# Nanobody variants against a Thermoanaerobacteraceae nucleic-acid-binding protein

The target is a putative nucleic-acid-binding protein implicated in transcription termination, from Thermoanaerobacteraceae.

Target sequence, possibly a single domain: MKTKKVPMRMCLGCQQMKPKKELIRIVRRAKDSGVQVDLTGKVAGRGCYICRNVDCFEKAVKLKRIEKALEIPISEEIYQQLKREVQDEE

Starting nanobody (the binder), numbered sequentially along the chain: QVQLQESGGGLVQAGGSLRLSCAASGHTIDDIAIGWFRQAPGKEREFVGAIRGYSGRTSYADSVKDRFTISRDNAKNTVYLEMNNLKPEDTAVYYCAAADRGAYRLRNLENYDYWGQGTQVTVSS

Structure prediction before any mutation:
């Protein structure tokens, strides 16, 4: 049996490495530089990640870490979508 | 490393109230999540409630959510479990546990890295 490698990414909130499946991805799309929450993990572009909890979301928002990571302003619509996604996972 | 010390357990009459404390050291409570669990004789350890340190957001097991409240005092680095309208089925050893801020699914005891030694709560009828 092939040993399974678990992909790890850093959460912008807690700044800890976490299994990618425990994180929500926000992506700046390669095709048009639009920003979206990427629930599939398949959208091409520059991504960043936050843990699926309210603490990591609030810290990342307060410290502007999503905007810094993607190098583009983040719309209120995206922040509200993220807020809903982290509440559903608690 | 986080160290946790529960206190405040004891004997109380049904319908009464009790407040447990979970004193933390080695980490500030605003940078972690704290969960409360309990274990009755002959049963598995079960989730009671939790608090996220940064937001202060709380969650509770359905069996306790109208009667128990979790709060904190950051200056004392302490989390509290206020238990009201206690029932004999609340009799158990109560544990506090700590998980890092990024921990997922706080109802799952496997996601907590550090545990206190527990404090006994006994509710007489």
């Amino acid at each position: 049996m092939k040993t399974k490698k678990v992909p790890m990414r850093m959460c912008l909130g807690c700044q800890q490495m976490k299994p990618k499946k425990e994180l929500i991805r926000i992506v700046r799309r390669a095709k048009d530089s639009g920003v979206q929450v990427d629930l599939t993990g398949k959208v091409a572009g520059r991504g960043c990640y936050i843990c699926r909890n309210v603490d990591c979301f609030e810290k990342a928002v307060k410290l502007k870490r999503i905007e810094k990571a993607l190098e583009i302003p983040i719309s209120e619509e995206i922040y509200q979508q993220l807020k809903r996604e982290v509440q559903d996972e608690e | 490393q986080v160290q946790l010390q529960e206190s405040g357990g004891g004997l109380v009459q049904a319908g009464g109230s009790l407040r447990l404390s979970c004193a933390a050291s080695g980490h500030t409570i605003d940078d972690i999540a704290i969960g409360w669990f309990r274990q009755a004789p002959g049963k598995e350890r079960e989730f009671v409630g939790a608090i996220r340190g940064y937001s202060g957001r709380t969650s509770y097991a359905d069996s306790v959510k109208d009667r128990f409240t979790i709060s904190r005092d950051n200056a004392k680095n302490t989390v509290y479990l206020e238990m009201n309208n206690l029932k004999p089925e609340d009799t158990a050893v109560y544990y506090c546990a700590a998980a890092d801020r990024g921990a997922y699914r706080l109802r799952n005891l496997e996601n907590y890295d550090y545990w206190g030694q527990g404090t006994q709560v006994t509710v007489s009828s």

All structures and binding outcomes here are computed predictions, and none has been measured.

## CDR3 position 101

The first candidate, R101->S in the binder's CDR3, gives a predicted gain over the starting design and becomes the incumbent. The arginine lies against target C14 and D55, but its positive charge sits close to target K59. Serine gives up that packing and keeps the backbone hydrogen bond to target N53, so relief of charge repulsion is a likely explanation. Binder G102 and R107 also gain hydrogen bonds to target N53 and E90 respectively, while binder Y104 loses its bond to target E89.

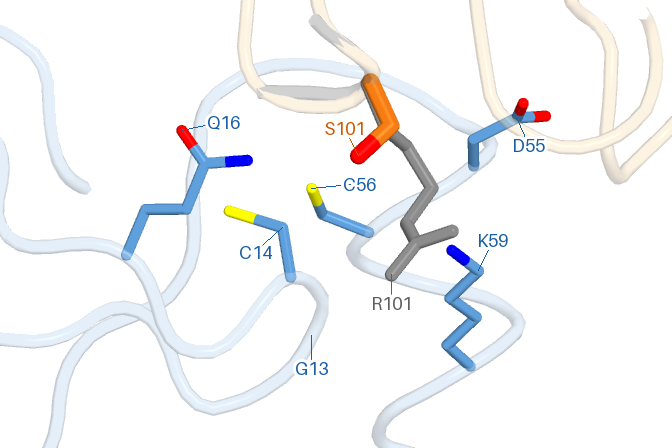
Binder R101->S near target C14, D55 and K59, with the old side chain in gray, the new one in orange and target residues in blue. Dashes in these pictures mark polar contacts in a single prediction; the text counts only contacts that most of the models share.

## CDR2 and the adjacent CDR3 surface

Changing binder R52->F, Y54->I and R57->F together produces a large predicted loss. In the incumbent, these CDR2 residues cover target N53 and the helical residues V54, D55, E58 and K59. The candidate cannot be placed reliably on the target, so its contacts are unknown. Removing two positive charges beside an acidic surface may contribute.

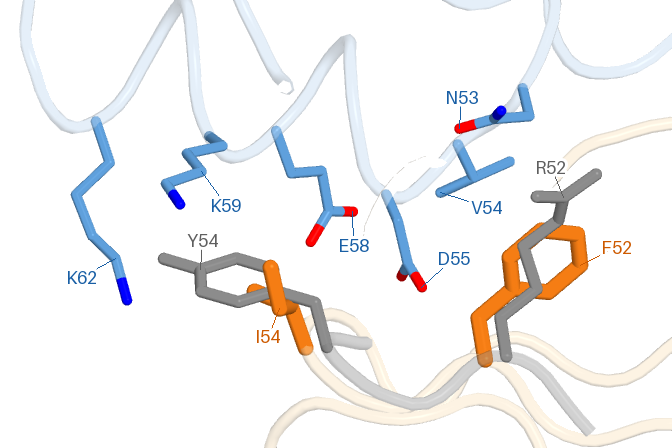
Binder R52->F and Y54->I, with target N53, V54, D55, E58 and K59.

Binder Y54->S with R107->Y also brings a large predicted loss. Serine is too small to reproduce the tyrosine's packing on target D55, E58 and K59, and the second change removes the arginine that hydrogen bonds to the backbone of target E90. With no dependable model of the complex, either change could be responsible.

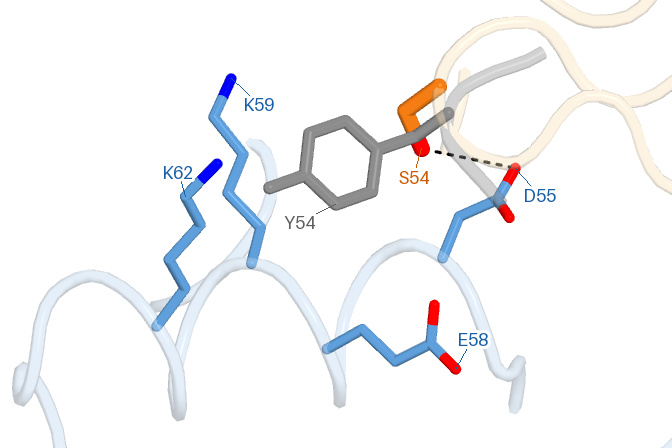
Binder Y54->S, with target D55, E58, K59 and K62.

The next candidate carries binder R52->Y, G102->K and Y104->D, and its predicted loss is large. Previously, binder R52 rests on target N53, V54 and D55, G102 bonds to target N53 through its backbone, and Y104 lies against target R52 and E89. The new binding arrangement is uncertain. A lysine may crowd the space at the glycine, and an aspartate may be repelled by target E89.

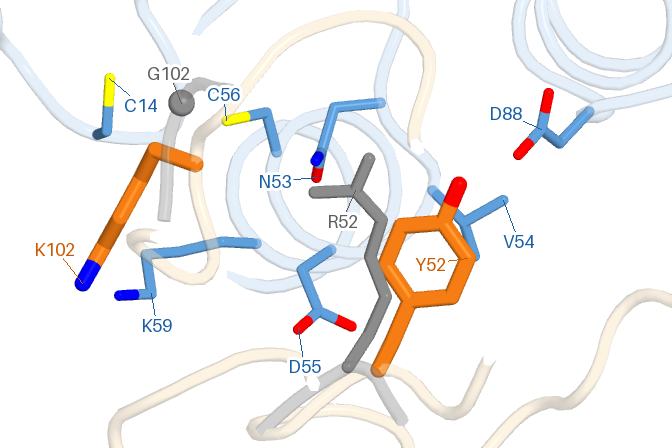
Binder R52->Y and G102->K, with target C14, N53, V54 and D55.

For binder S55->R, R57->Y and Y104->N, the result is a large predicted loss. These changes replace a small serine hydrogen bonded to target D55, an arginine lying on target V54, and the ring that meets target R52 and E89. No trustworthy pose emerges to separate their effects, although arginine may be too bulky for the serine's place.

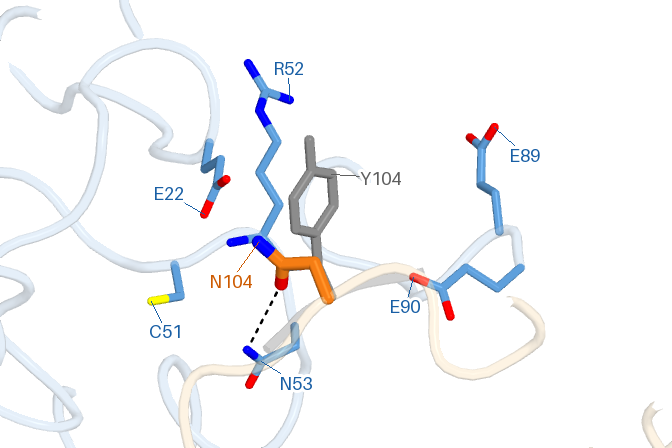
Binder Y104->N, with target R52, N53, E89 and E90.

## The target's cysteine patch and acidic tail

Binder S101->M with Y104->R yields a predicted gain, and both changes are carried forward. Methionine keeps the backbone bond to target N53 and adds packing on target C14, D55, C56 and K59. It plausibly fills the space once held by arginine without placing a charge beside that lysine.

At binder position 104, a salt bridge to target E89 replaces the tyrosine's packing. Binder R52 also gains a salt bridge to target D88, while G102 and R107 lose their hydrogen bonds. The two changes cannot be credited separately.

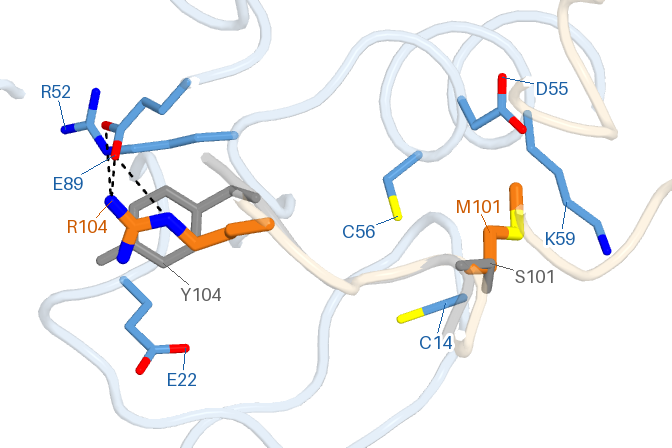
Binder S101->M and Y104->R, with target C14, R52, C56, K59 and E89.

A predicted gain follows binder R57->W, A103->V and R105->Y, making this candidate the incumbent. Tryptophan lies on target V54 as arginine does, and valine, like alanine, only grazes target N53. Position 105 exchanges a salt bridge with target E89 for slight contact with target E90, and binder R104 loses its own bridge to target E89.

These local contacts do not explain the gain. The loop may settle differently, since binder D100 acquires a hydrogen bond to target Q16 and G102 recovers its bond to target N53.

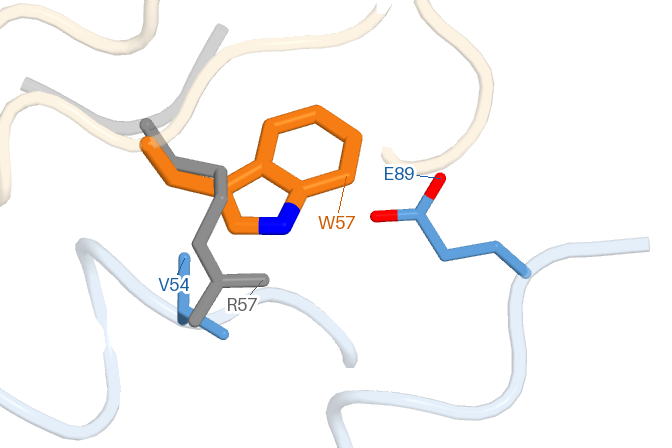
Binder R57->W, with target V54 and E89.

Binder D31->E, R52->K and Y105->F, all chemically conservative, together cause a large predicted loss. In CDR1, glutamate fails to keep the aspartate's salt bridge to target K59. Lysine still lies on target N53 and D55 and adds V54, while phenylalanine loses the tyrosine's faint contact with target E90. The backbone bond to target N53 shifts from binder G102 to V103. Side-chain geometry may matter here even when charge is preserved.

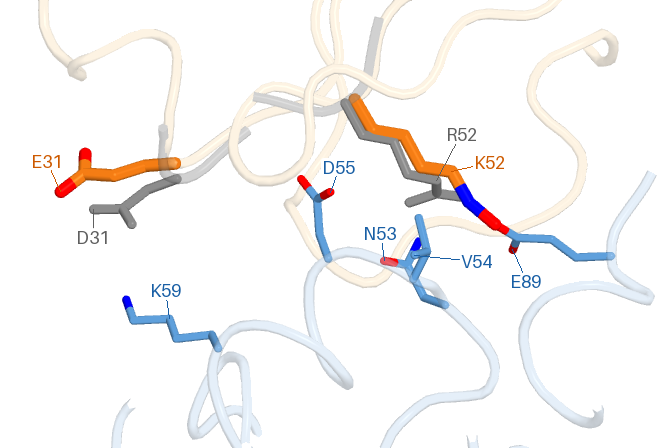
Binder R52->K and D31->E, with target N53, V54, D55 and K59.

With binder W57->R and N108->R, the outcome is a predicted gain, and both changes enter the incumbent. The restored R57 keeps the contact with target V54. Whereas asparagine has no stable contact, R108 lies against target E90 and forms a salt bridge with it, as binder R107 loses its bridge to the same residue.

Binder R104 now hydrogen bonds to the backbones of target R52 and Q87 and rests on target D88. Arginine's reach and charge appear well suited to this flexible-looking acidic tail, though this pair alone does not show which change matters more.

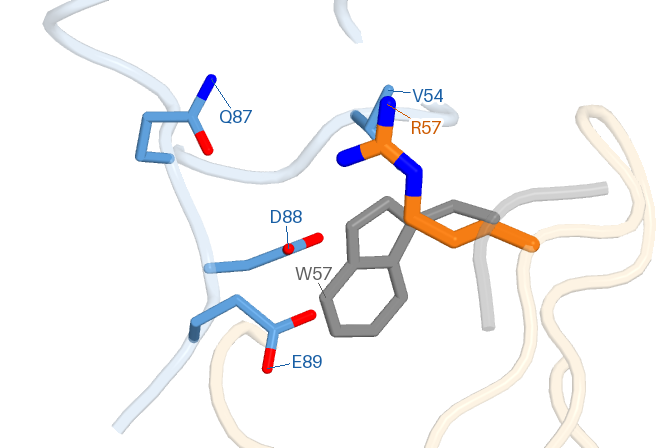
Binder W57->R, with target V54, Q87, D88 and E89.

The combination of binder S59->G, D100->G and Y105->F gives a large predicted loss. Position 59 has no lasting target contact in either form. Glycine at 100 removes the hydrogen bond to target Q16 and the salt bridge to target K18. The incumbent's Y105 by now spans target D88, E89 and E90, but phenylalanine meets only E90, and binder R104 loses its backbone partners. Weakening at both of these sites probably contributes.

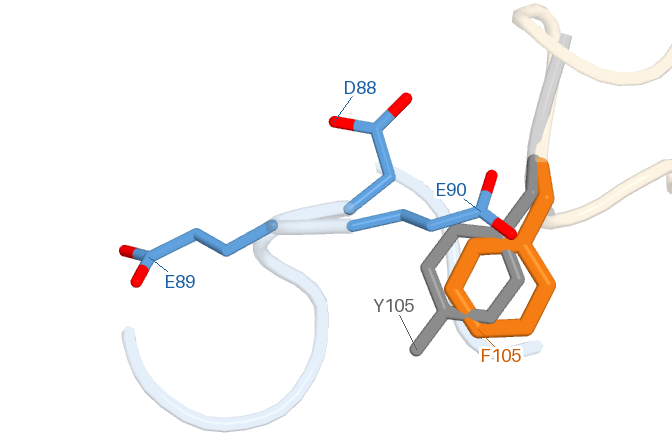
Binder Y105->F, with target D88, E89 and E90.

## The target's helix face and strand residues

Binder Y54->F alone leaves predicted binding essentially unchanged, and the incumbent keeps its tyrosine. Phenylalanine preserves the backbone bond to target D55 and the packing on target D55, E58 and K59. The hydroxyl therefore appears dispensable, with the ring supplying the side-chain contact.

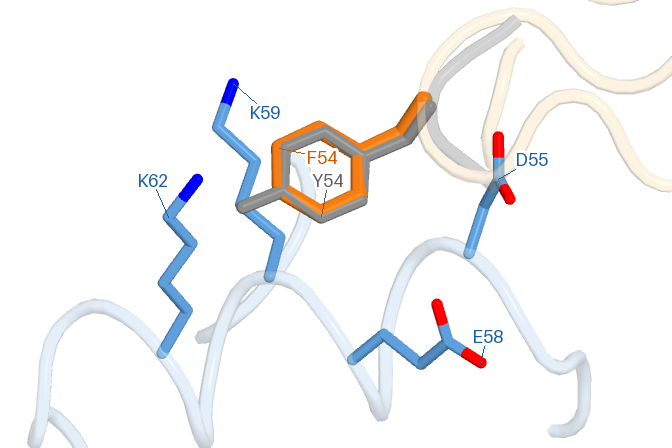
Binder Y54->F, with target D55, E58, K59 and K62.

A large predicted loss accompanies binder R52->Q and D100->E. Glutamine still touches target V54 and D55 but, being neutral, cannot retain the salt bridge to target D88. Glutamate keeps the bridge to target K18 and loses the hydrogen bond to target Q16. Binder M101 and G102 also lose their backbone bonds to target N53, which bonds to V103 instead. The longer acid may displace CDR3, but its effect is not isolated.

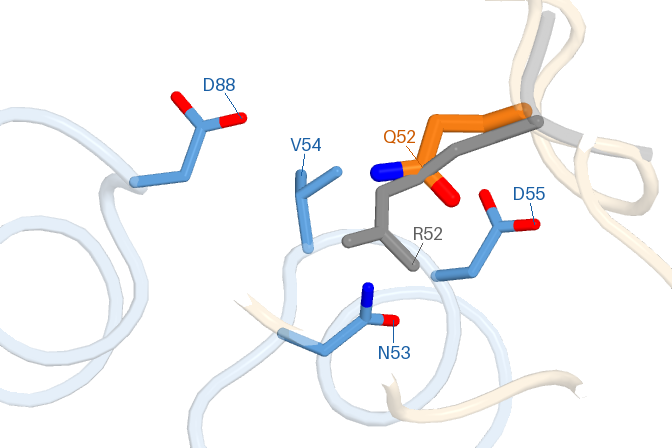
Binder R52->Q, with target N53, V54, D55 and D88.

Pairing binder D100->E with M101->R results in a large predicted loss. The incumbent's residues here engage target Q16 and K18 and cover the patch around target C14 and C56. The candidate has no reliable placement. Returning a positive charge to the vicinity of target K59 is a plausible cost, consistent with the first candidate, and the glutamate may add to it.

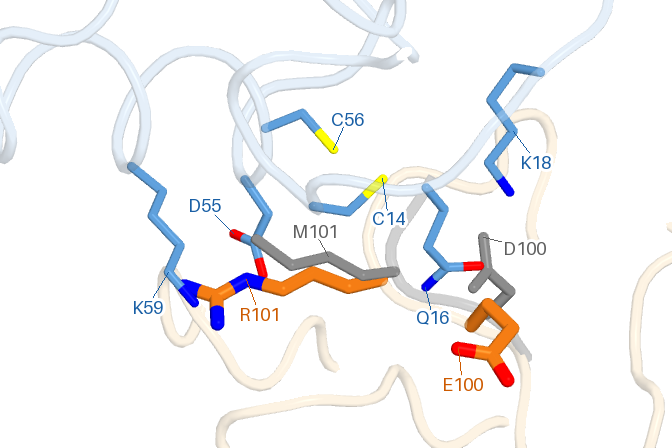
Binder M101->R and D100->E laid onto the earlier design's pose, with target C14, Q16, K18, C56 and K59.

## CDR3 along the target's tail and N53 loop

Binder Y54->F with Y105->R shows a large predicted loss. Phenylalanine retains its helix contacts and also reaches target K62. Arginine at 105 only brushes target E89, where tyrosine spans D88 to E90. Binder R104 loses its bonds to the target backbone, and R108 no longer lies against target E90. Because Y54->F is neutral alone, Y105->R is the likelier cause, despite its complementary charge.

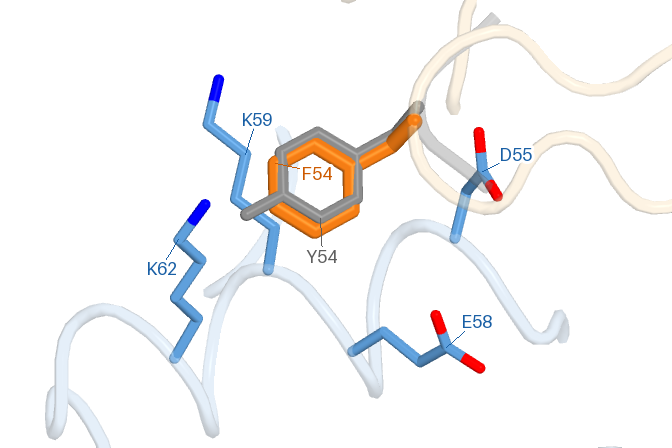
Binder Y54->F, with target D55, E58, K59 and K62.

When binder R57->Y is combined with Y105->R, the result is a predicted loss, though a smaller one. Y57 keeps the contact with target V54, adds target D88 and hydrogen bonds to target E90. Binder R104 and R105 both form salt bridges to target E89. However, binder R108 loses target E90 and R104 leaves target D88. The new contacts apparently do not make up for the incumbent's hold on the tail.

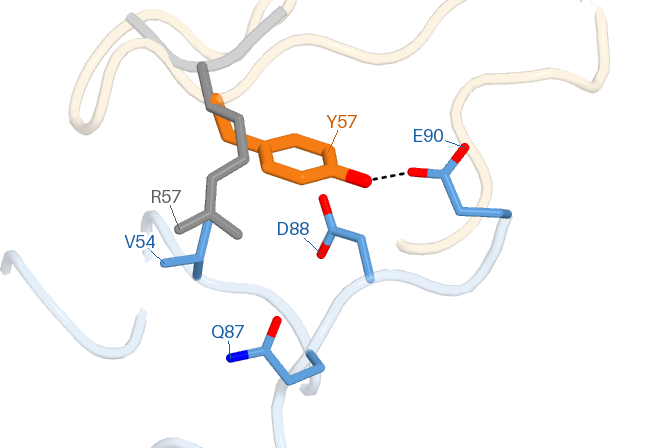
Binder R57->Y, with target V54, Q87, D88 and E90.

The single binder change R108->H leads to a predicted loss. Histidine, shorter and mostly uncharged, keeps neither the packing nor the salt bridge with target E90. Binder R104 also loses its contacts with target R52, Q87 and D88 that appeared alongside R108, namely the backbone bonds and the packing on the aspartate. This isolates a contribution from R108 and suggests that it steadies the tail for R104.

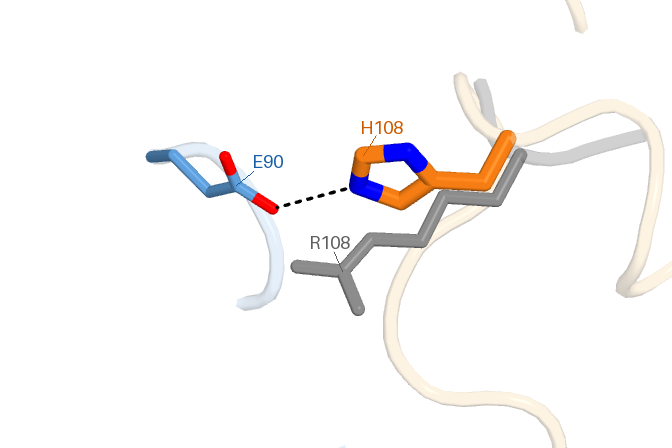
Binder R108->H, with target E90.

Binder Y54->D together with Y105->R incurs a large predicted loss. The changes remove the rings that lie on the target's helix and tail, and the complex can no longer be modelled with confidence. An aspartate near target D55 and E58 is likely to be repelled, but Y105->R also appears in the earlier losses and may share the responsibility.

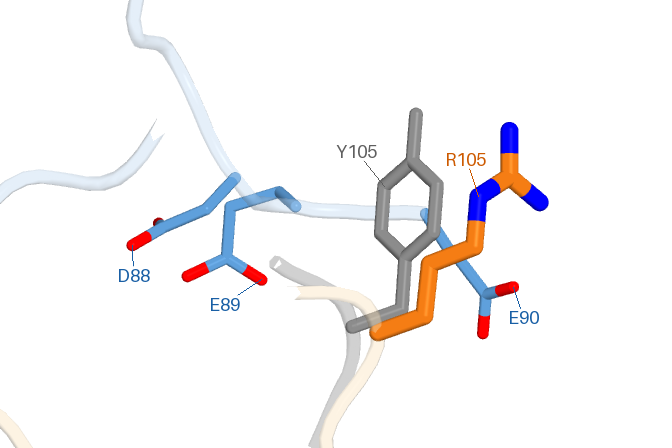
Binder Y105->R laid onto the earlier design's pose, with target D88, E89 and E90.

Binder G102->D with V103->I produces a large predicted loss. Aspartate keeps the backbone bond to target N53, packs on target C14 and K18, and forms a salt bridge with that lysine. Binder D100, however, loses both target K18 and Q16, and R104 loses its bond to the backbone of target R52. Isoleucine, like valine, scarcely meets target N53. The new acid seems to compete with binder D100 for the same partner.

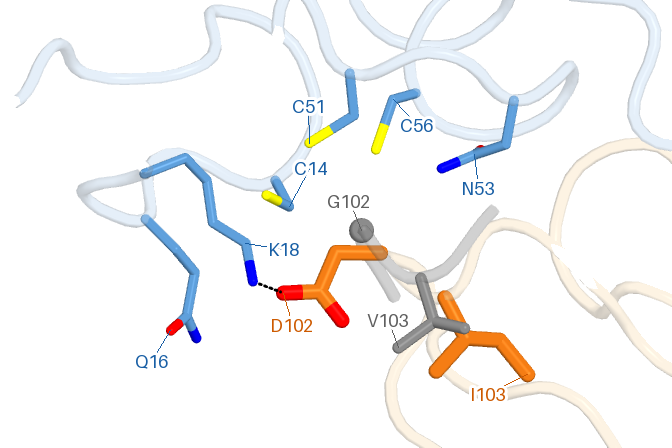
Binder G102->D and V103->I, with target C14, Q16, K18 and N53.

## The complete interface

The best design overall is the incumbent established by W57->R and N108->R, with a large predicted gain over the start and a confidently modelled interface. Its net changes, all in CDR3, are R101->M, A103->V, Y104->R, R105->Y and N108->R.

Final nanobody sequence: QVQLQESGGGLVQAGGSLRLSCAASGHTIDDIAIGWFRQAPGKEREFVGAIRGYSGRTSYADSVKDRFTISRDNAKNTVYLEMNNLKPEDTAVYYCAAADMGVRYLRRLENYDYWGQGTQVTVSS

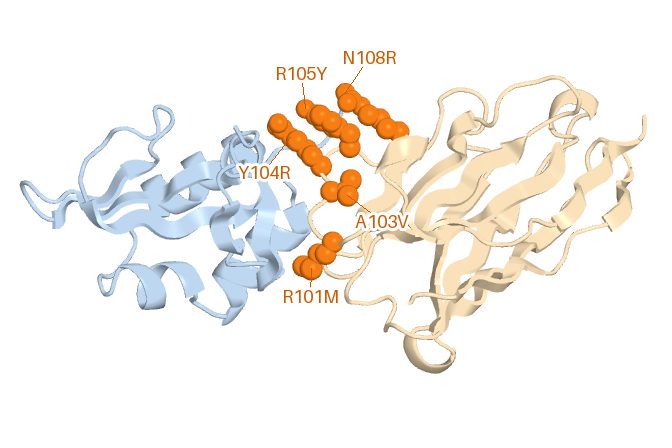
The whole final complex, with the target in pale blue, the binder in pale orange and side chains that differ from the start as orange spheres.

## What the predictions favor against this target

On the target's helix, the predictions favor a CDR2 that bonds to target D55 through the backbone of binder residues 53 to 55 and the small S55 side chain. Binder position 54 suits an aromatic ring, either tyrosine or phenylalanine. Arginine is favored at binder 52, where it bridges to target D88, while position 57 accepts arginine or tryptophan against target V54.

Near the target's lysines, the favored binder has aspartates at 31 and 100, paired with target K59 and K18 respectively. Position 101 suits an uncharged side chain, with methionine covering target C14 and C56. Glycine at 102 bonds to target N53 without competing for K18.

Along the acidic tail, the predictions favor binder R104 against the target backbone, Y105 across target D88 to E90, and R108 paired with target E90. Extra positive charge is not uniformly helpful, since every candidate that returns arginine to 105 shows a predicted loss.

The predictions argue against arginine at binder 101 and histidine at 108. They also disfavor replacing R52, removing the ring at 54, lengthening either aspartate, adding a side chain at 102 and exchanging Y105 for phenylalanine, although this evidence comes only from candidates with several changes.